# Reading a minibinder's interface with UPF0251 protein A2384_06180

A tyrosine on a loop is the landmark of this site on the bacterial UPF0251 protein A2384_06180, our target. The site also takes in helices and strands, and its partner here is a 94-residue helical minibinder.

Target sequence: MPRPRGLRRIRFSPSVTYYKPQGVPLCALKVVEITPEELEALRLKNVKDLSQTEAAKEMCTSQSTFQRILASAQKKIGTAIVEGCAIRIHDKRCACNQT

Starting binder sequence: SHHSSSEADRRAMHMLIQMLVAAGFFFKAVAKEPGRKWSKKEIEAKGAKVRRHLKRETGVPDEAIDKFVAVFKEFVRDPLSPTELVSRLLRALA

Predicted complex (target, then binder):
Amino acid sequence: MPRPRGLRRIRFSPSVTYYKPQGVPLCALKVVEITPEELEALRLKNVKDLSQTEAAKEMCTSQSTFQRILASAQKKIGTAIVEGCAIRIHDKRCACNQT
Amino acid sequence: SHHSSSEADRRAMHMLIQMLVAAGFFFKAVAKEPGRKWSKKEIEAKGAKVRRHLKRETGVPDEAIDKFVAVFKEFVRDPLSPTELVSRLLRALA
Repeated sequence: MPRPRGLRRIRFSPSVTYYKPQGVPLCALKVVEITPEELEALRLKNVKDLSQTEAAKEMCTSQSTFQRILASAQKKIGTAIVEGCAIRIHDKRCACNQT
Repeated sequence: SHHSSSEADRRAMHMLIQMLVAAGFFFKAVAKEPGRKWSKKEIEAKGAKVRRHLKRETGVPDEAIDKFVAVFKEFVRDPLSPTELVSRLLRALA
């Protein structure tokens, strides 16, 4: 149930939210996906301002894995802004799960 | 543990993403002219356009819009990499 309207949040399946530029139908946009893990990494580091060590512990992962997830998330969002992509967000809290 | 912290953080994240998508082409326009120096008057005018756009296109509170616009004006003066921009905006809105 995508809305062809501009920058409105669109939700048509459980746990998924889209943000898109005005004036372009969702089906015509490149979509960048932010995973639950990526959203959590952004929250812990950039909103909570936890150290890399503390954030990795919260996510039950290694520091190197945490840094890769965080870097991926930041690059995806930054790229989507500059290129005008839609952003799909999986709006679920991540459980401590390293699979 | 605190009843407000993780939920407030999630709302801040969604609010940031909503504003970024709504105003992304303003950042793109600035990034296409690397090295250009914008006058104070031009920077304020660009900020006012972003503010009006966000007020019209989003439902976010004026305080959040003001913080977003402040970072946008910093970006106009001294453009950041995409990764640094997201980090700066997240800290401003937390």

Every structure and every effect on binding comes from a computational prediction, not a measurement. Each round mutates the working design, meaning the best variant so far.

## The first helix and the bundle around it

The starting binder has no reliable placement on the target, so its contacts are unknown. Are Gln18 to Ile and Gly24 to Ile, both in its first helix, tolerated together without loss of affinity? No, predicted affinity is lost. The variant cannot be placed either, and neither mutation can be blamed alone.

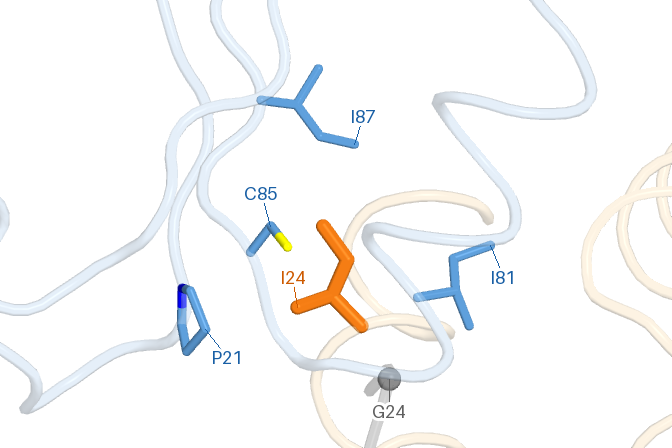
Binder Gly24 to Ile, with the old residue gray, the new one orange, and target Pro21, Ile81, Cys85 and Ile87 blue. Only one of the repeated predictions is pictured each time, with dashes for its possible hydrogen bonds; the discussion ignores those that don't recur across predictions.

Can you tell whether Ser6 to Asp, which adds a negative charge early in the binder's first helix, improves affinity? No, computed affinity holds steady. The binding position remains unresolved, and serine stays.

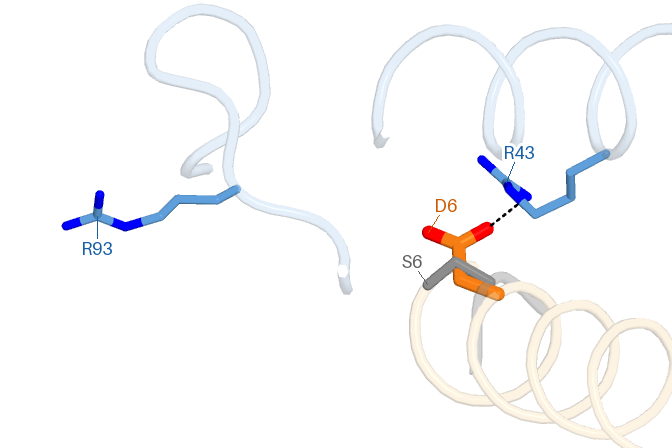
Binder Ser6 to Asp, with target Arg43 and Arg93.

Does pairing Ser5 to Gln, in the binder's opening loop, with Met13 to Tyr, in its first helix, leave binding intact? No, the pair is predicted to impair it. Both side chains grow, but there are no dependable contacts to explain the loss.

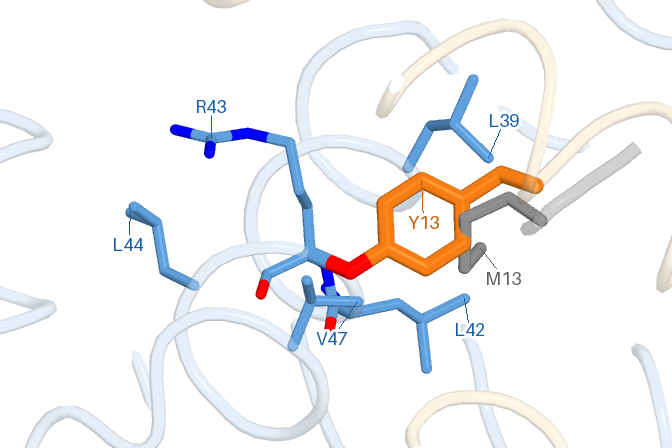
Binder Met13 to Tyr, with target Leu39, Leu42, Arg43 and Val47.

Imagine a binder that differs only by His14 to Leu, trading a polar ring on the first helix for a hydrocarbon side chain. How would it compare? Its modelled affinity is roughly unchanged and its placement still uncertain, so histidine remains.

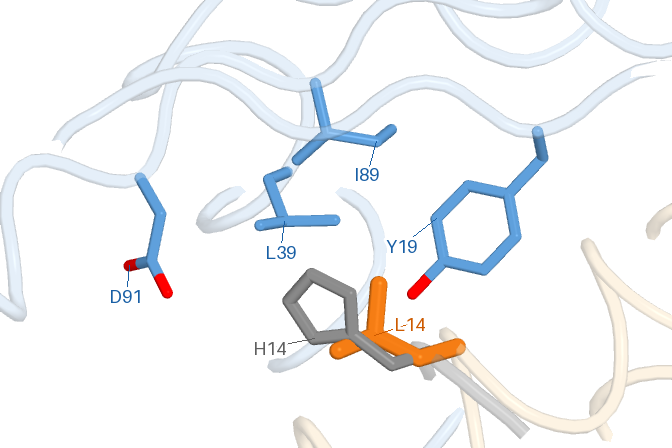
Binder His14 to Leu, with target Tyr19, Leu39, Ile89 and Asp91.

Is a variant with Arg10 to Val in the first helix and Leu90 to Lys in the fourth predicted to bind more strongly? No, it appears to bind more weakly. Putting a charge in place of leucine may be costly, but the pairing and the unsettled complex leave that a guess.

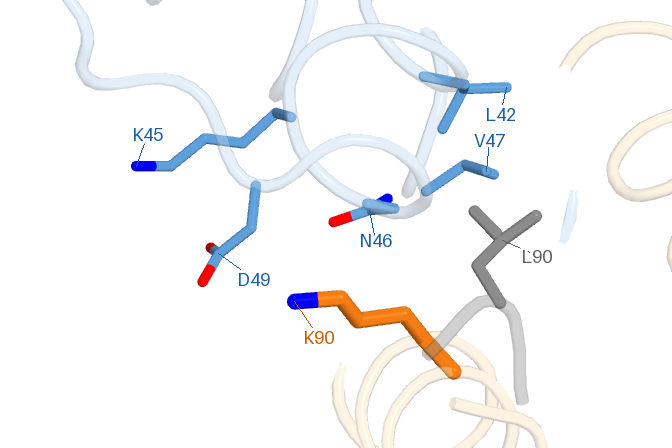
Binder Leu90 to Lys, with target Leu42, Lys45, Asn46 and Val47.

Can the binder's second helix give up a negative charge, through Glu57 to Ser, without losing affinity? Yes, predicted affinity is about the same. No clear binding position emerges, and the mutation is set aside.

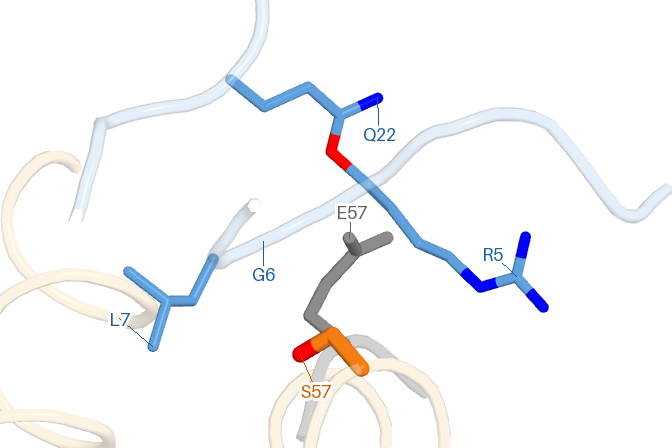
Binder Glu57 to Ser, with target Arg5, Gly6, Leu7 and Gln22.

Would you say that Val21 to Asp, further along the binder's first helix, improves affinity? No, computed affinity drops. Aspartate is expensive to bury and a poor helix former, though no trustworthy contacts support either explanation here.

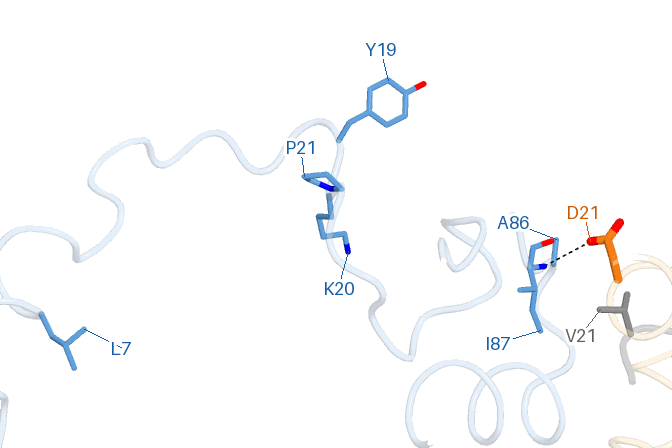
Binder Val21 to Asp, with target Tyr19, Lys20, Pro21 and Ile87.

The working design is still the starting sequence. Does Ile17 to Leu, in the middle of its first helix, leave binding intact? Yes, and predicted binding improves, so the mutation is carried forward. The binder now takes a definite position, with Leu17 resting against target Tyr19. The two side chains are the same size, so the likely cause is shape: leucine branches further from the backbone, which suits a helix and may fit the ring better.

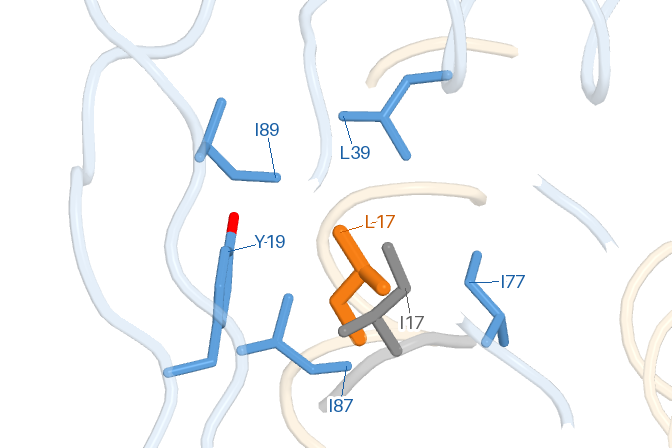
Binder Ile17 to Leu, with target Tyr19, Leu39, Ile77 and Ile87.

## Along the contact face of the first helix

Binder His14 now lies against target Tyr19 and hydrogen bonds to it. Picture a version differing only by His14 to Tyr: how would its affinity compare? It is predicted to be lower, and histidine stays. The binder loses its defined placement, perhaps because the larger ring crowds Tyr19. The smaller leucine was neutral here, though in a design that had no settled placement to lose.

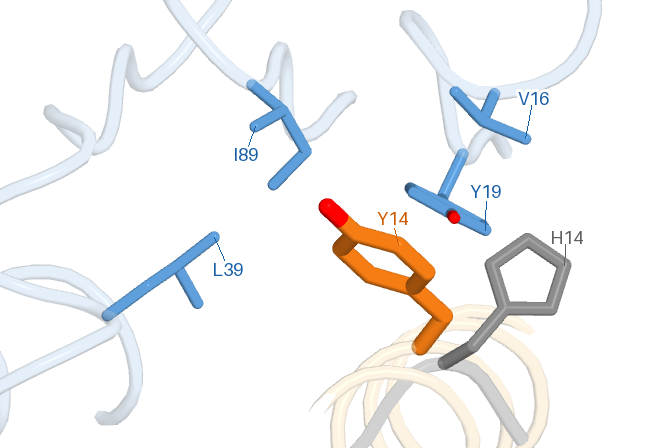
Binder His14 to Tyr, with target Val16, Tyr19, Leu39 and Ile89.

Binder Ser6 only grazes target Arg43. Is the Ser6 to Leu variant predicted to bind more strongly? Yes, it appears to, and it becomes the working design. Leu6 leans on target Arg11. An arginine offers a hydrocarbon stem as well as a charge, and leucine plausibly covers that stem in a way that serine and aspartate, both short and polar, cannot.

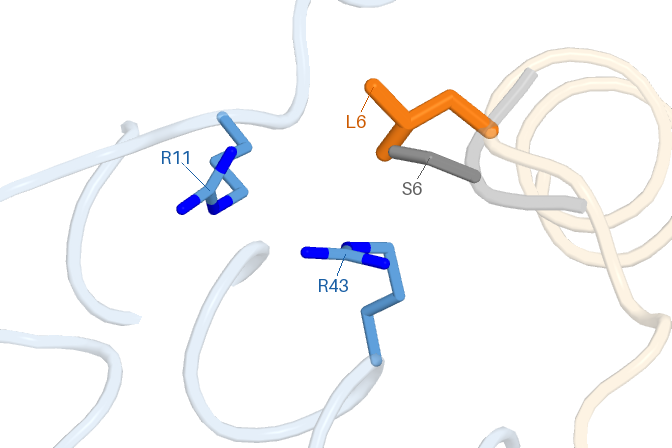
Binder Ser6 to Leu, with target Arg11 and Arg43.

Binder Leu20 sits against Ile81 on a target helix. Is Leu20 to Ser tolerated without loss of affinity? Yes, and predicted affinity even rises by a large margin, so serine is kept. Ser20 still touches Ile81, while the distant binder His2 gains a backbone-to-backbone hydrogen bond with target Lys48 and contact with target Leu50. Leucine may have been too bulky in this spot, with its removal letting the whole binder settle.

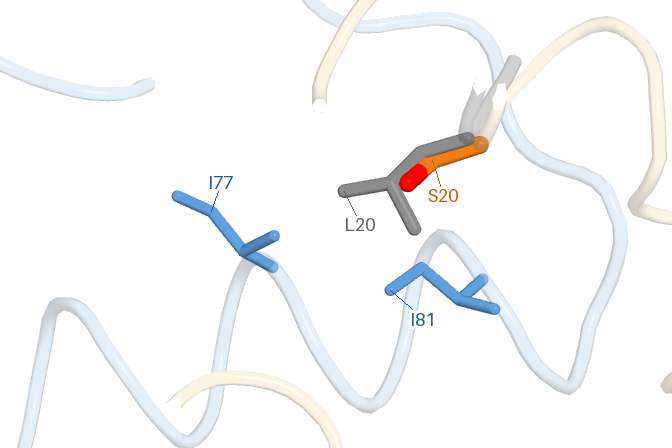
Binder Leu20 to Ser, with target Ile77 and Ile81.

## Facing the target's helices

In the binder's fourth helix, Ser87 hydrogen bonds to target Asn46. Do you expect Ser87 to Thr to improve affinity? No, modelled affinity is steady, and serine remains. Threonine bonds to target Gln74 instead, which suggests an even trade between polar partners.

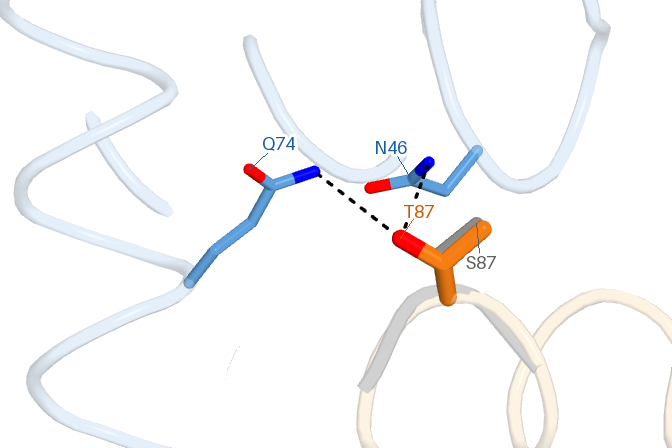
Binder Ser87 to Thr, with target Asn46 and Gln74.

At this stage binder Leu17 touches both Tyr19 and Ile77 of the target. Does the reversal, Leu17 to Ile, leave binding intact? No, it impairs predicted binding, so leucine stays. Isoleucine keeps Tyr19 but exchanges Ile77 for target Ile87. Binder Glu57 gains a hydrogen bond to target Gln22, while binder His2 loses its backbone bond to target Lys48. Branching at position 17 seems to influence how the whole binder sits, and leucine is now preferred in two backgrounds.

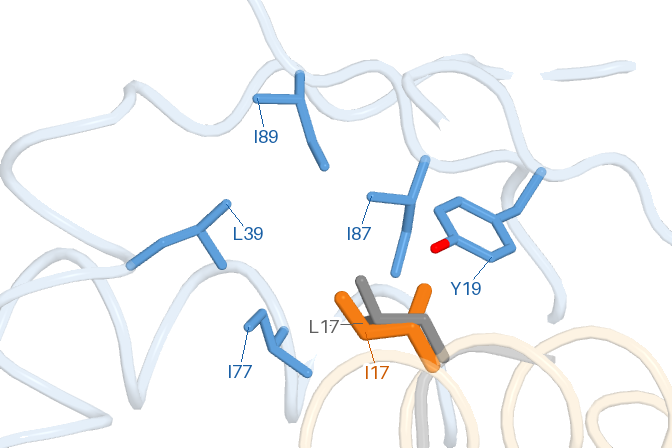
Binder Leu17 to Ile, with target Tyr19, Leu39, Ile77 and Ile87.

Binder Arg10 rests on target Phe12, while binder Leu16 makes no lasting contact with the target. Is a variant with Arg10 to Gln and Leu16 to Phe predicted to bind more strongly? Yes, it appears to, and both mutations join the working design.

Gln10 keeps the Phe12 contact and hydrogen bonds to the backbone of target Ser13, and Phe16 reaches target Ile77 and Ile81. Binder Arg91 also gains hydrogen bonds to the backbone of target Asn46 and Val47, plus contact with Asp49. The ring may cover hydrophobic surface while the amide steadies a loop, but their contributions cannot be separated.

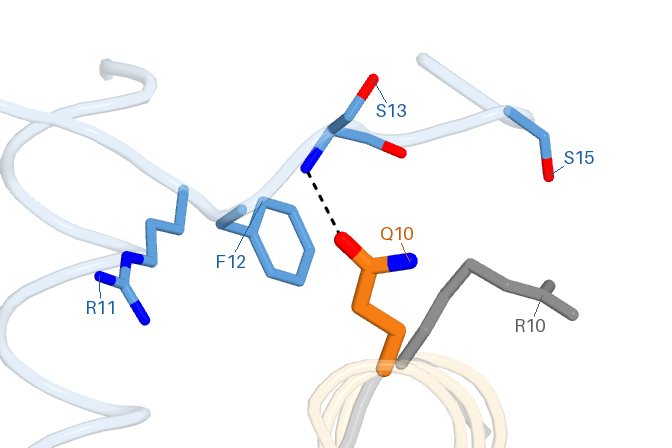
Binder Arg10 to Gln, with target Arg11, Phe12, Ser13 and Ser15.

## The rim of the interface

Binder Gln10 holds target Phe12 and Ser13, and Leu89 in the fourth helix just brushes target Ile81. Suppose the only differences are Gln10 to Met and Leu89 to Ile: how does affinity compare? It is predicted to be comparable, and neither is adopted. Met10 lies against both loop residues without the hydrogen bond, and Ile89 remains marginal. Binder Arg91 trades its bond to target Val47 for a salt bridge with Asp49. These exchanges may cancel, so glutamine's hydrogen bond seems replaceable.

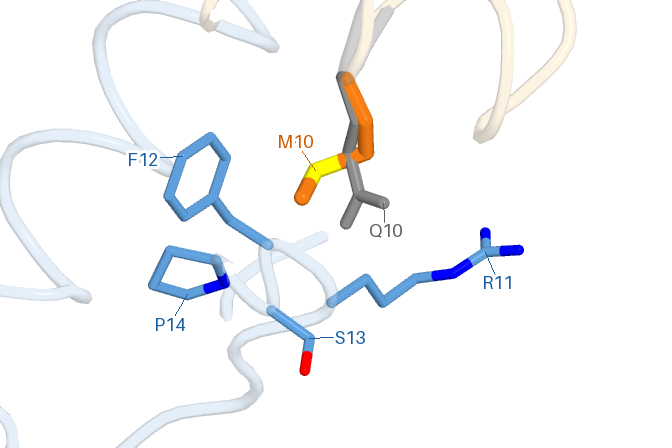
Binder Gln10 to Met, with target Arg11, Phe12, Ser13 and Pro14.

Binder His2 hydrogen bonds to the backbone of target Lys48 and Asp49 and touches Leu50, while binder Glu57 bonds to target Gln22. Are His2 to Glu and Glu57 to Phe tolerated together? Yes, with computed affinity essentially unchanged, so the working design stands.

Glu2 forms a salt bridge with target Arg11 but sits near the like charge of target Glu58, and Phe57 rests on Gln22. Binder Asp9 gains contact with target Lys48, and binder Arg91 pairs with target Asp49. Meanwhile binder Ser1 and Arg91 lose their bonds to the backbone of target Val47 and Asn46, respectively. Gains and losses probably balance.

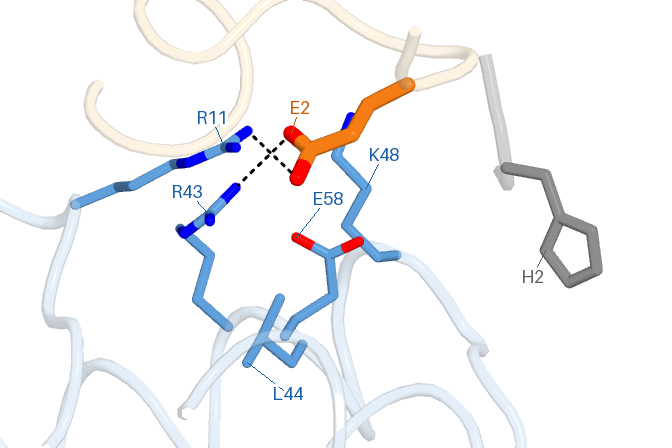
Binder His2 to Glu, with the old binder overlaid on the new pose and target Arg11, Arg43, Lys48 and Glu58 drawn.

## The whole interface

The best design overall carries Ser6 to Leu, Arg10 to Gln, Leu16 to Phe, Ile17 to Leu and Leu20 to Ser, and is predicted to bind far better than the start.

Final binder sequence: SHHSSLEADQRAMHMFLQMSVAAGFFFKAVAKEPGRKWSKKEIEAKGAKVRRHLKRETGVPDEAIDKFVAVFKEFVRDPLSPTELVSRLLRALA

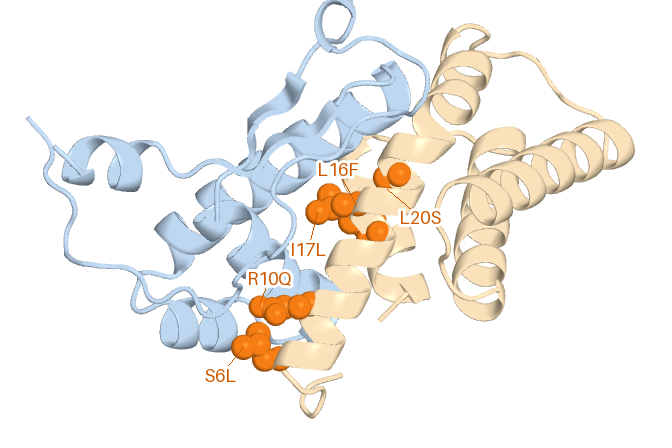
The final complex, with the target pale blue, the binder pale orange, and side chains that differ from the start as orange spheres.

The predictions favor a largely hydrophobic first helix that surrounds target Tyr19 with His14, Leu17, Gln18 and Val21, while Met13 meets target Phe12, Leu39, Leu42 and Val47. Single mutations give the clearest preferences: leucine over isoleucine at binder position 17, leucine at 6 against the target's arginines, and a small serine at 20 opposite target Ile81. Phenylalanine at 16 and glutamine at 10 are favored as a pair, and methionine also appears acceptable at 10.

The fourth helix adds nonpolar contact through Leu85, Val86 and Leu90, with either serine or threonine at 87. At the edge, the binder's opening loop and Arg91 bond to the target backbone between Asn46 and Asp49, and binder Asp9 pairs with target Arg43 and Lys48. Some of these polar contacts can be exchanged at little predicted cost.

The predictions argue against tyrosine at binder position 14, isoleucine at 17, leucine at 20 and aspartate at 21. Isoleucines at 18 and 24, glutamine at 5 with tyrosine at 13, and valine at 10 with lysine at 90 are disfavored as pairs. On this target, they favor a side chain that fits its spot over one that is simply larger or more hydrophobic.